Engineer: The target is a bacterial HTH arsR-type domain-containing protein: MELVQLYRAFADATRLRILCVLQDGPLCVCHFQTVLAEPQVKISKHLGYLRERGLVVASRRGNWVIYALPPERARSTELEANLACLADCVKTDAEFKRDRARLKKLDVACSPVAGKRDAEAACGCAEAG

The starting binder is a nanobody, numbered sequentially rather than by an antibody scheme: QVKLQESGGGLVQPGESLTLSCAVSVRDFFLYTLGWYRQAPGKQREMVASIDFIDGTEYLDSVKGRFTVSRDNTKNTVKLQMNSLKPEDTAIYYCNARFKIRGRGYNYWGQGTQVTVSS

The two are predicted to dock like this:
Amino acid sequence: MELVQLYRAFADATRLRILCVLQDGPLCVCHFQTVLAEPQVKISKHLGYLRERGLVVASRRGNWVIYALPPERARSTELEANLACLADCVKTDAEFKRDRARLKKLDVACSPVAGKRDAEAACGCAEAG
Amino acid sequence: QVKLQESGGGLVQPGESLTLSCAVSVRDFFLYTLGWYRQAPGKQREMVASIDFIDGTEYLDSVKGRFTVSRDNTKNTVKLQMNSLKPEDTAIYYCNARFKIRGRGYNYWGQGTQVTVSS
């Protein structure tokens, strides 16, 4: 990825927030709406933007779409450095603090462990019918 | 429930090959780091091979070039191809699946399959 394209991807408040919350692990697409307090259509557009550029990865399991950062060894030096900078910067930013607070309140984050009803429903999002 | 089920172990002669397979019943299999560990009698369990969610691999030095780990995200399986087997490879081999989310780690083990290389 060209360096300018990386910084263009980082030059959006919503995309920075997405990248920040994914540093704590994978997250279902429906949970981004709760955690970021943003409309799902806006979030999906930004997730698509990031996925096209290899900055996030996604998997679909039935009705669930789960997003994650690439593994560390698949990150360019520039991506890794900028993610580290972002992780440091969020410690003092009120909006990122609110995002992390909402993330901590989630009782589920696509947990692989059966037996939690909210975890199963949340990872599946709403049943399509 | 999470289940890891190994197969493919057995008794072989030195220089022969075996393929171990592990079926992993988890949600979001593609996010897991999968691995093979082994435990010989009187020794501690040691990592043999691992493969992460974008197919990055690590190997124990003594098996590099002889063993190959692979994953199939459509069948939810991880395999270990073991070539040029030596008596020192004799052990119980365990499938492992690891997943980290929200600062929490999940770490699941299979029951193990015996590999015996006659001397």
């Amino acid at each position: 990825m060209e360096l300018v394209q990386l910084y263009r991807a980082f030059a959006d408040a919503t995309r920075l927030r997405i990248l920040c919350v994914l540093q704590d692990g994978p997250l279902c697409v429906c949970h981004f709406q709760t955690v970021l307090a943003e409309p799902q259509v806006k979030i999906s557009k930004h997730l698509g933007y990031l996925r096209e550029r290899g900055l996030v990865v996604a998997s679909r399991r039935g009705n669930w779409v789960i997003y994650a950062l690439p593994p560390e060894r698949a990150r360019s030096t520039e991506l890794e450095a900028n993610l580290a900078c972002l992780a440091d910067c969020v410690k003092t930013d009120a909006e990122f603090k609110r995002d992390r607070a909402r993330l901590k309140k989630l009782d589920v984050a696509c947990s692989p462990v059966a037996g939690k009803r909210d975890a199963e429903a949340a990872c599946g999002c709403a049943e399509a019918g | 429930q999470v289940k890891l089920q190994e197969s493919g172990g057995g008794l072989v002669q030195p220089g022969e090959s075996l393929t171990l397979s592990c079926a992993v019943s988890v949600r979001d299999f593609f996010l897991y780091t999968l691995g093979w560990y082994r435990q010989a009698p009187g020794k501690q369990r040691e990592m043999v091979a691992s493969i992460d969610f974008i197919d990055g691999t690590e190997y124990l030095d003594s098996v590099k070039g002889r063993f190959t780990v692979s994953r199939d995200n459509t069948k939810n399986t991880v395999k270990l191809q073991m070539n040029s087997l030596k008596p020192e490879d004799t052990a119980i081999y365990y499938c492992n699946a690891r997943f980290k989310i929200r600062g929490r780690g999940y770490n699941y083990w299979g029951q193990g399959t015996q590999v015996t290389v006659s001397s």

What is the site like?

Analyst: It spans target helices bearing Asp24 and Arg73, strands bearing Val57 and Ile66, and loops bearing Pro26 and Pro112. All structures and binding effects here are computed, not measured.

Engineer: What does F99L do in the binder's CDR3?

Analyst: The starting design has no reliable pose, so Phe99 has no assignable contacts. The replacement is predicted to be beneficial and becomes the incumbent. Leu99 rests against the target's Pro26, where a smaller nonpolar side chain may fit more easily.

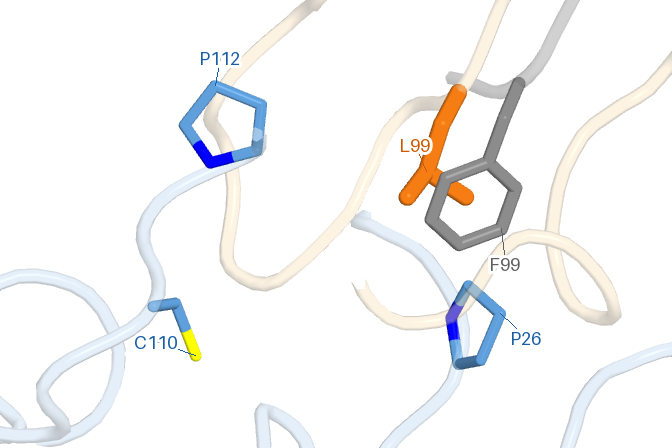
F99L near Pro26, Cys110 and Pro112, with the old side chain gray, the new one orange and target residues blue. Only one of the repeated predictions is pictured each time, with dashes for its possible hydrogen bonds; the discussion ignores those that don't recur across predictions.

Engineer: And R102Y, in the same loop?

Analyst: Arg102 touches the target's Leu103 and Leu106 and hydrogen-bonds to its Asp24, backbone to backbone. The step is predicted to be neutral, so arginine stays. Tyrosine keeps that bond and Leu106, and reaches the target's Leu27 and His31. The positive charge seems dispensable.

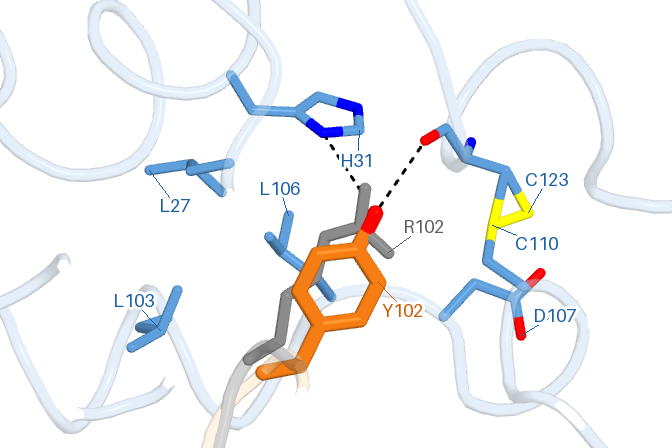
R102Y near target Leu27, His31, Leu103 and Leu106.

Engineer: What about L31H+E58D, in CDR1 and CDR2?

Analyst: Leu31 lies against the target's Pro26 and Ile66, while Glu58 grazes its Arg73. The pair is a large predicted loss, with no dependable pose. Polar histidine may suit that nonpolar patch poorly, but the two effects cannot be separated.

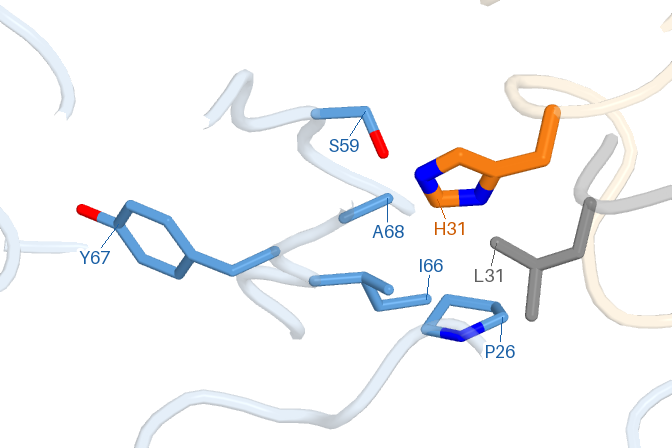
L31H near target Pro26, Ser59 and Ile66.

Engineer: How does G103Y fare in CDR3?

Analyst: Gly103 shares a backbone hydrogen bond with the target's Asp24. The variant is predicted to bind far worse, and its placement is uncertain. The loop may need glycine's small size or unusual backbone freedom.

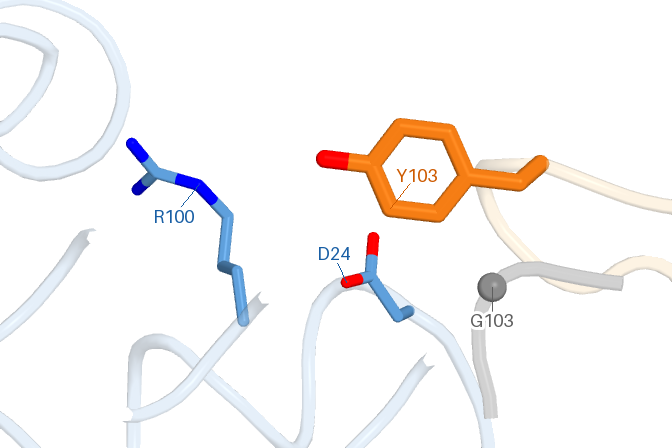
G103Y near target Asp24 and Arg100.

Engineer: And G103S+Y106L, both in CDR3?

Analyst: Gly103 has that same bond, and Tyr106 has no lasting target contact at this stage. This comes out far behind in the prediction, again without a trustworthy pose. Even serine may be too much at 103, though Leu106 could also be responsible.

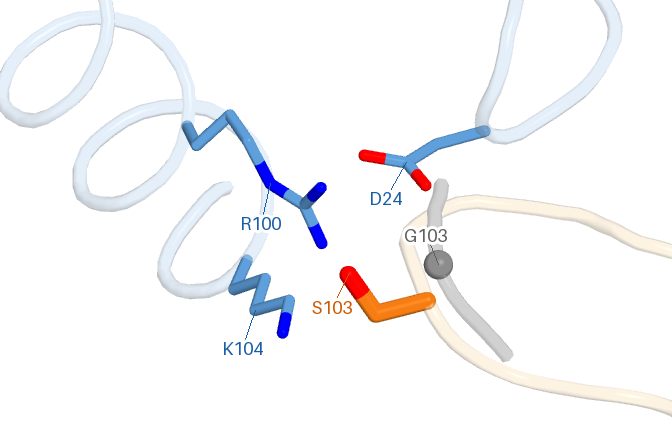
G103S laid onto the earlier design's pose, near target Asp24, Arg100 and Lys104.

Engineer: What happens with Y32S in CDR1?

Analyst: Tyr32 makes no consistent contact with the target. The replacement is predicted to be deleterious. Serine makes none either, but the pose moves, and the binder's Lys100 trades its salt bridge with the target's Asp24 for contact with Gly25. The ring may support the binding loops.

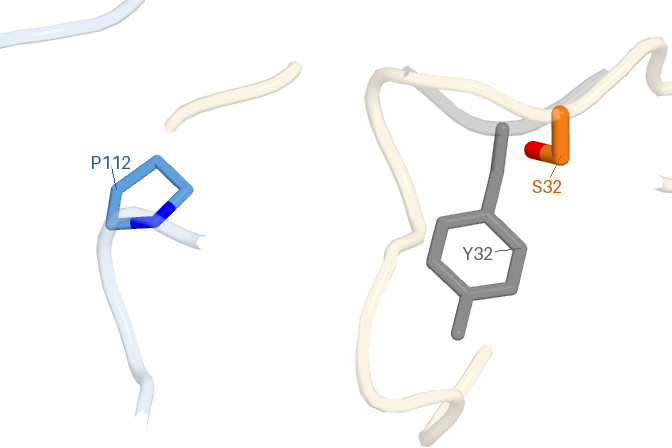
Y32S near target Pro112.

Engineer: What of D52E in CDR2?

Analyst: Asp52 touches the target's Pro71 and forms a salt bridge with its Arg73. Glutamate is predicted to bind worse and yields no reliable pose. The charge is unchanged, so the extra length probably misplaces the carboxylate.

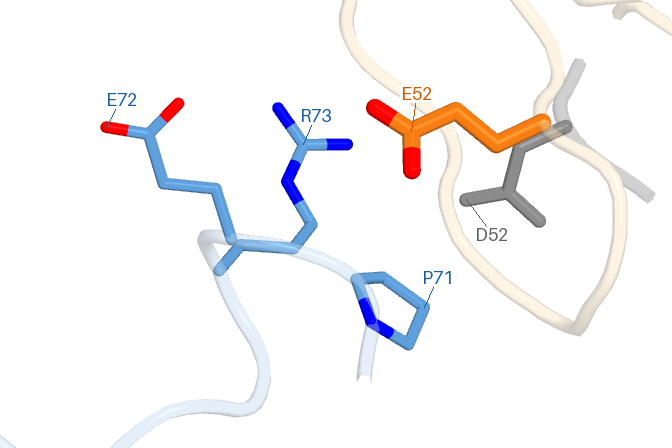
D52E near target Pro71, Glu72 and Arg73.

Engineer: And E58G?

Analyst: Glu58 only brushes the target's Arg73. The prediction is essentially unchanged, and glutamate stays. Glycine is just as marginal there, while the binder's Arg27 gains a salt bridge to the target's Asp118. Position 58 apparently contributes little in this design.

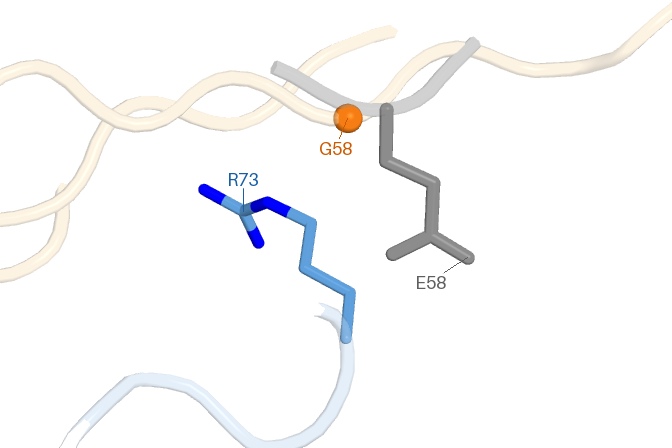
E58G near target Arg73.

Engineer: What does S50D+I101F do, across CDR2 and CDR3?

Analyst: Ser50 has no stable contact, and Ile101 sits against the target's Pro26. The pair comes out ahead in the prediction and becomes the incumbent. Asp50 forms a salt bridge with the target's Arg73, and Phe101 meets its Pro112. The binder's Tyr32 and Leu99 also reach Pro112, with Tyr32 bonding to its backbone, although Lys100 loses its salt bridge. Charge pairing and ring packing could both help, and neither is isolated.

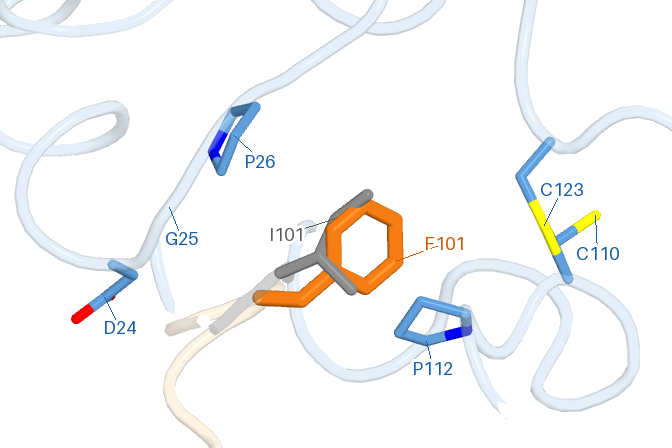
I101F near target Pro26, Cys110 and Pro112.

Engineer: How about Y106S?

Analyst: Tyr106 now lies against the target's Pro112 and Val113. The step is a large predicted loss. Serine holds no contact, the pose shifts, and the binder's Arg27, Asp28 and Tyr32 lose interactions with Pro112. The ring likely steadies the grip on that target loop.

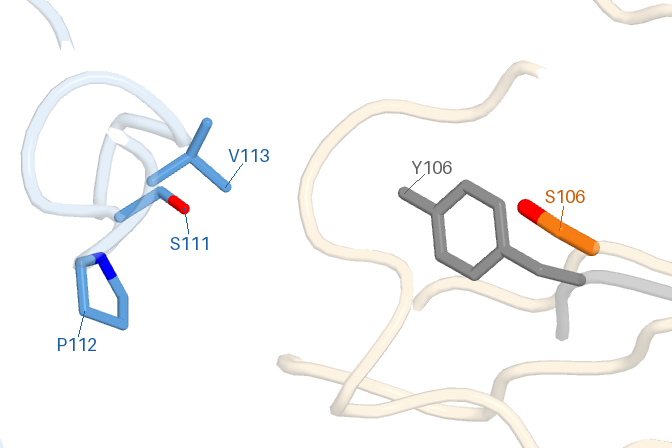
Y106S near target Ser111, Pro112 and Val113.

Engineer: And K100W in CDR3?

Analyst: Lys100 hydrogen-bonds to the backbone of the target's Gln23 and touches its Asp24. The variant comes out behind in the prediction. Tryptophan keeps both interactions and the binder's Phe101 gains packing, but Leu99 leaves the target's Pro26 and Asp28 leaves Pro112. These mixed changes do not clearly explain the loss.

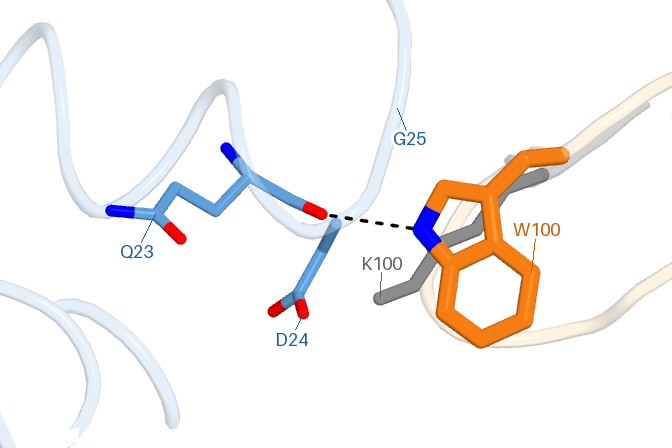
K100W near target Gln23, Asp24 and Gly25.

Engineer: What about G103T?

Analyst: Gly103 still has its backbone bond to the target's Asp24. Threonine is predicted to be deleterious. That bond disappears, as do the binder's Arg27 and Tyr32 hydrogen bonds to the target's Pro112. As with tyrosine here, a side chain probably distorts the loop.

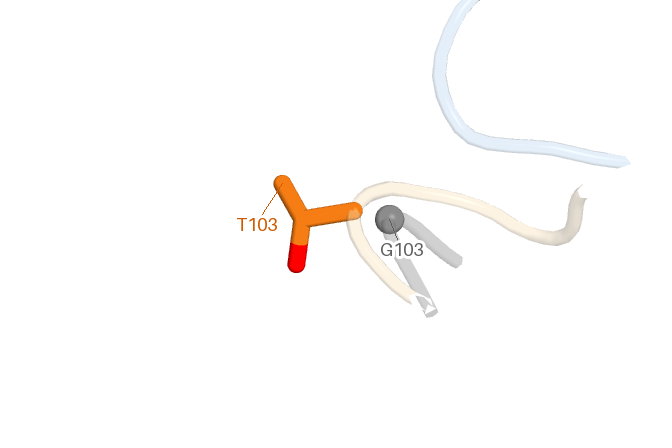
G103T, with the old binder laid onto the new pose and no target residue near enough to draw.

Engineer: How does F30S fare in CDR1?

Analyst: Phe30 leans on the target's Arg61 and Ile66. The replacement is predicted to be neutral and is not kept. Serine hydrogen-bonds to Arg61, which may offset the lost packing.

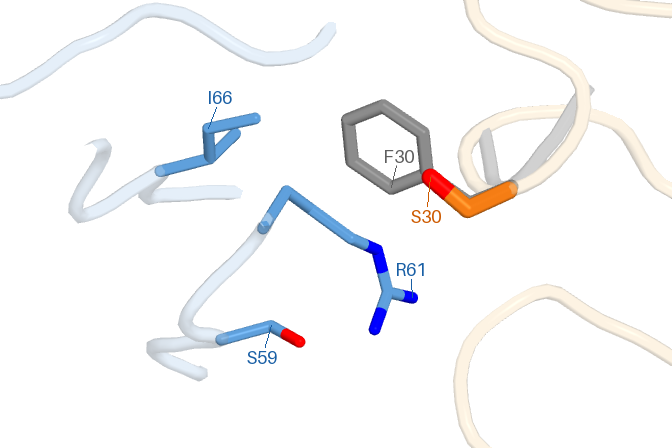
F30S near target Ser59, Arg61 and Ile66.

Engineer: And D28L, in the same loop?

Analyst: Asp28 touches the target's Pro112. This is a predicted gain, giving a new incumbent. Leu28 contacts the target's Pro112, Glu120 and Cys123, and its backbone hydrogen-bonds to Glu120. The binder's Arg27, Phe30 and Phe101 also add packing. Leucine plausibly fills the space better and removes a negative charge near Glu120.

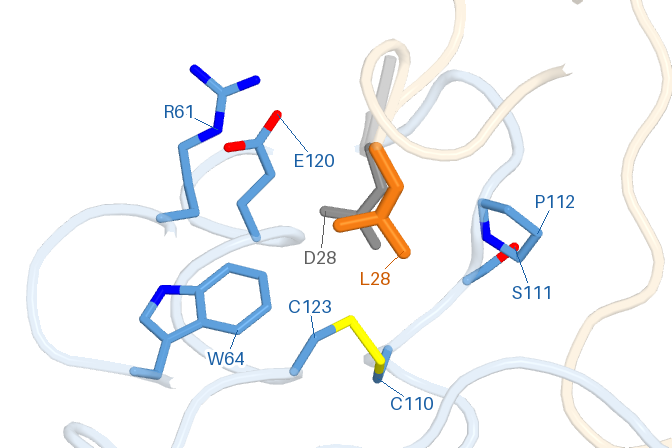
D28L near target Pro112, Glu120 and Cys123.

Engineer: What does Y32W do?

Analyst: Tyr32 rests on the target's Pro112 and hydrogen-bonds to its backbone. The variant is predicted to bind better and takes over as incumbent. Tryptophan gives up the bond but covers both Pro112 and Val113. Given the serine result, broad ring surface seems to be what matters.

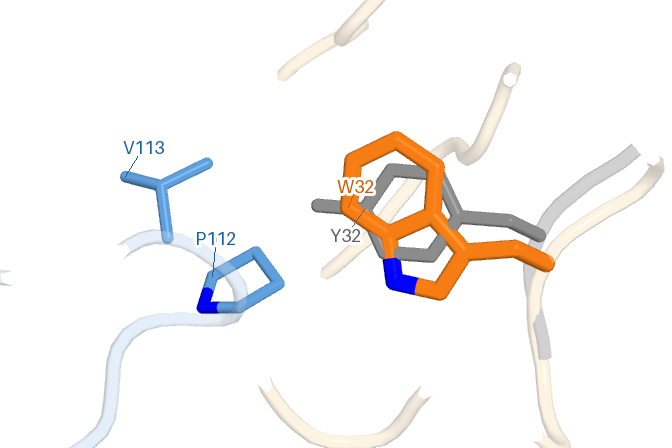
Y32W near target Pro112 and Val113.

Engineer: And K100F?

Analyst: Lys100 still bonds to the target's Gln23 backbone and touches Asp24. The prediction is about level, so lysine stays. Phenylalanine keeps the Asp24 contact without the bond, suggesting that bond is not essential. Leu99 leaves the target's Pro26 as it does with tryptophan, so that cannot by itself explain tryptophan's loss.

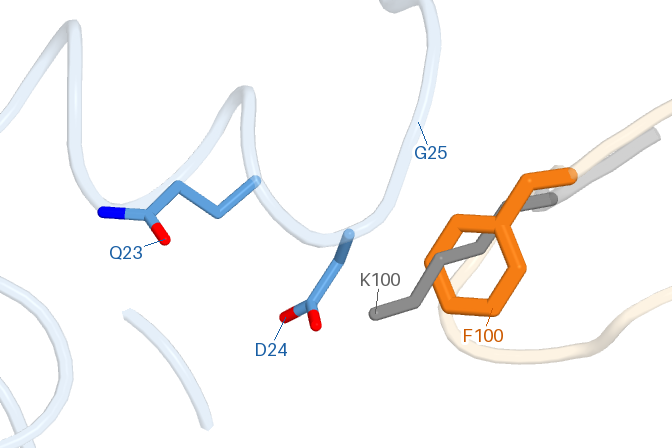
K100F near target Gln23, Asp24 and Gly25.

Engineer: Which design is best overall?

Analyst: The one carrying D28L+Y32W+S50D+F99L+I101F. It is predicted to bind far better than the start, with a confidently modelled interface. Its sequence is: QVKLQESGGGLVQPGESLTLSCAVSVRLFFLWTLGWYRQAPGKQREMVADIDFIDGTEYLDSVKGRFTVSRDNTKNTVKLQMNSLKPEDTAIYYCNARLKFRGRGYNYWGQGTQVTVSS

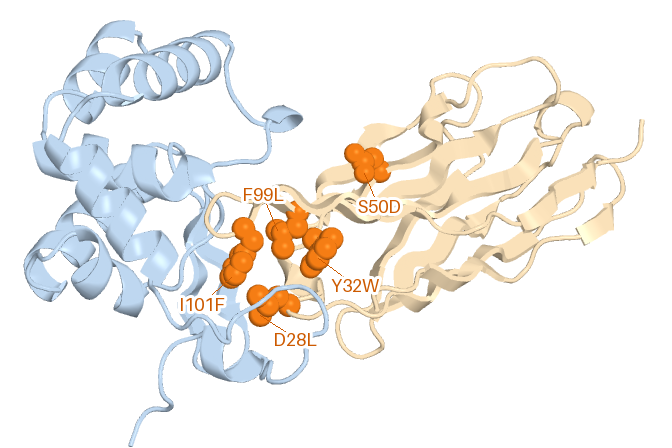
The final complex, with the target pale blue, the binder pale orange and side chains that differ from the start as orange spheres.

Engineer: So what does this target want from a binder?

Analyst: The predictions favor nonpolar cover around the target's Pro112 and Val113, from large aromatic rings at binder positions 32 and 106 and leucine at 28. The binder's Leu99 and Phe101 join that cluster, while its Leu31 covers the target's Pro26 and Ile66.

They also favor acidic groups facing the target's Arg73, particularly the short Asp52. The binder's Asp50 and Glu58 pair with Arg73 too in the final model, though Asp50 is only tested alongside Phe101 and Glu58 appears dispensable earlier. The target's Asp24 is held through the backbone of binder positions 102 and 103, with glycine preferred at 103.

Binder positions 30 and 102 each tolerate the alternative tried, and 100 accepts phenylalanine. The predictions argue against serine at 32 or 106, glutamate at 52, tryptophan at 100 and giving position 103 a side chain.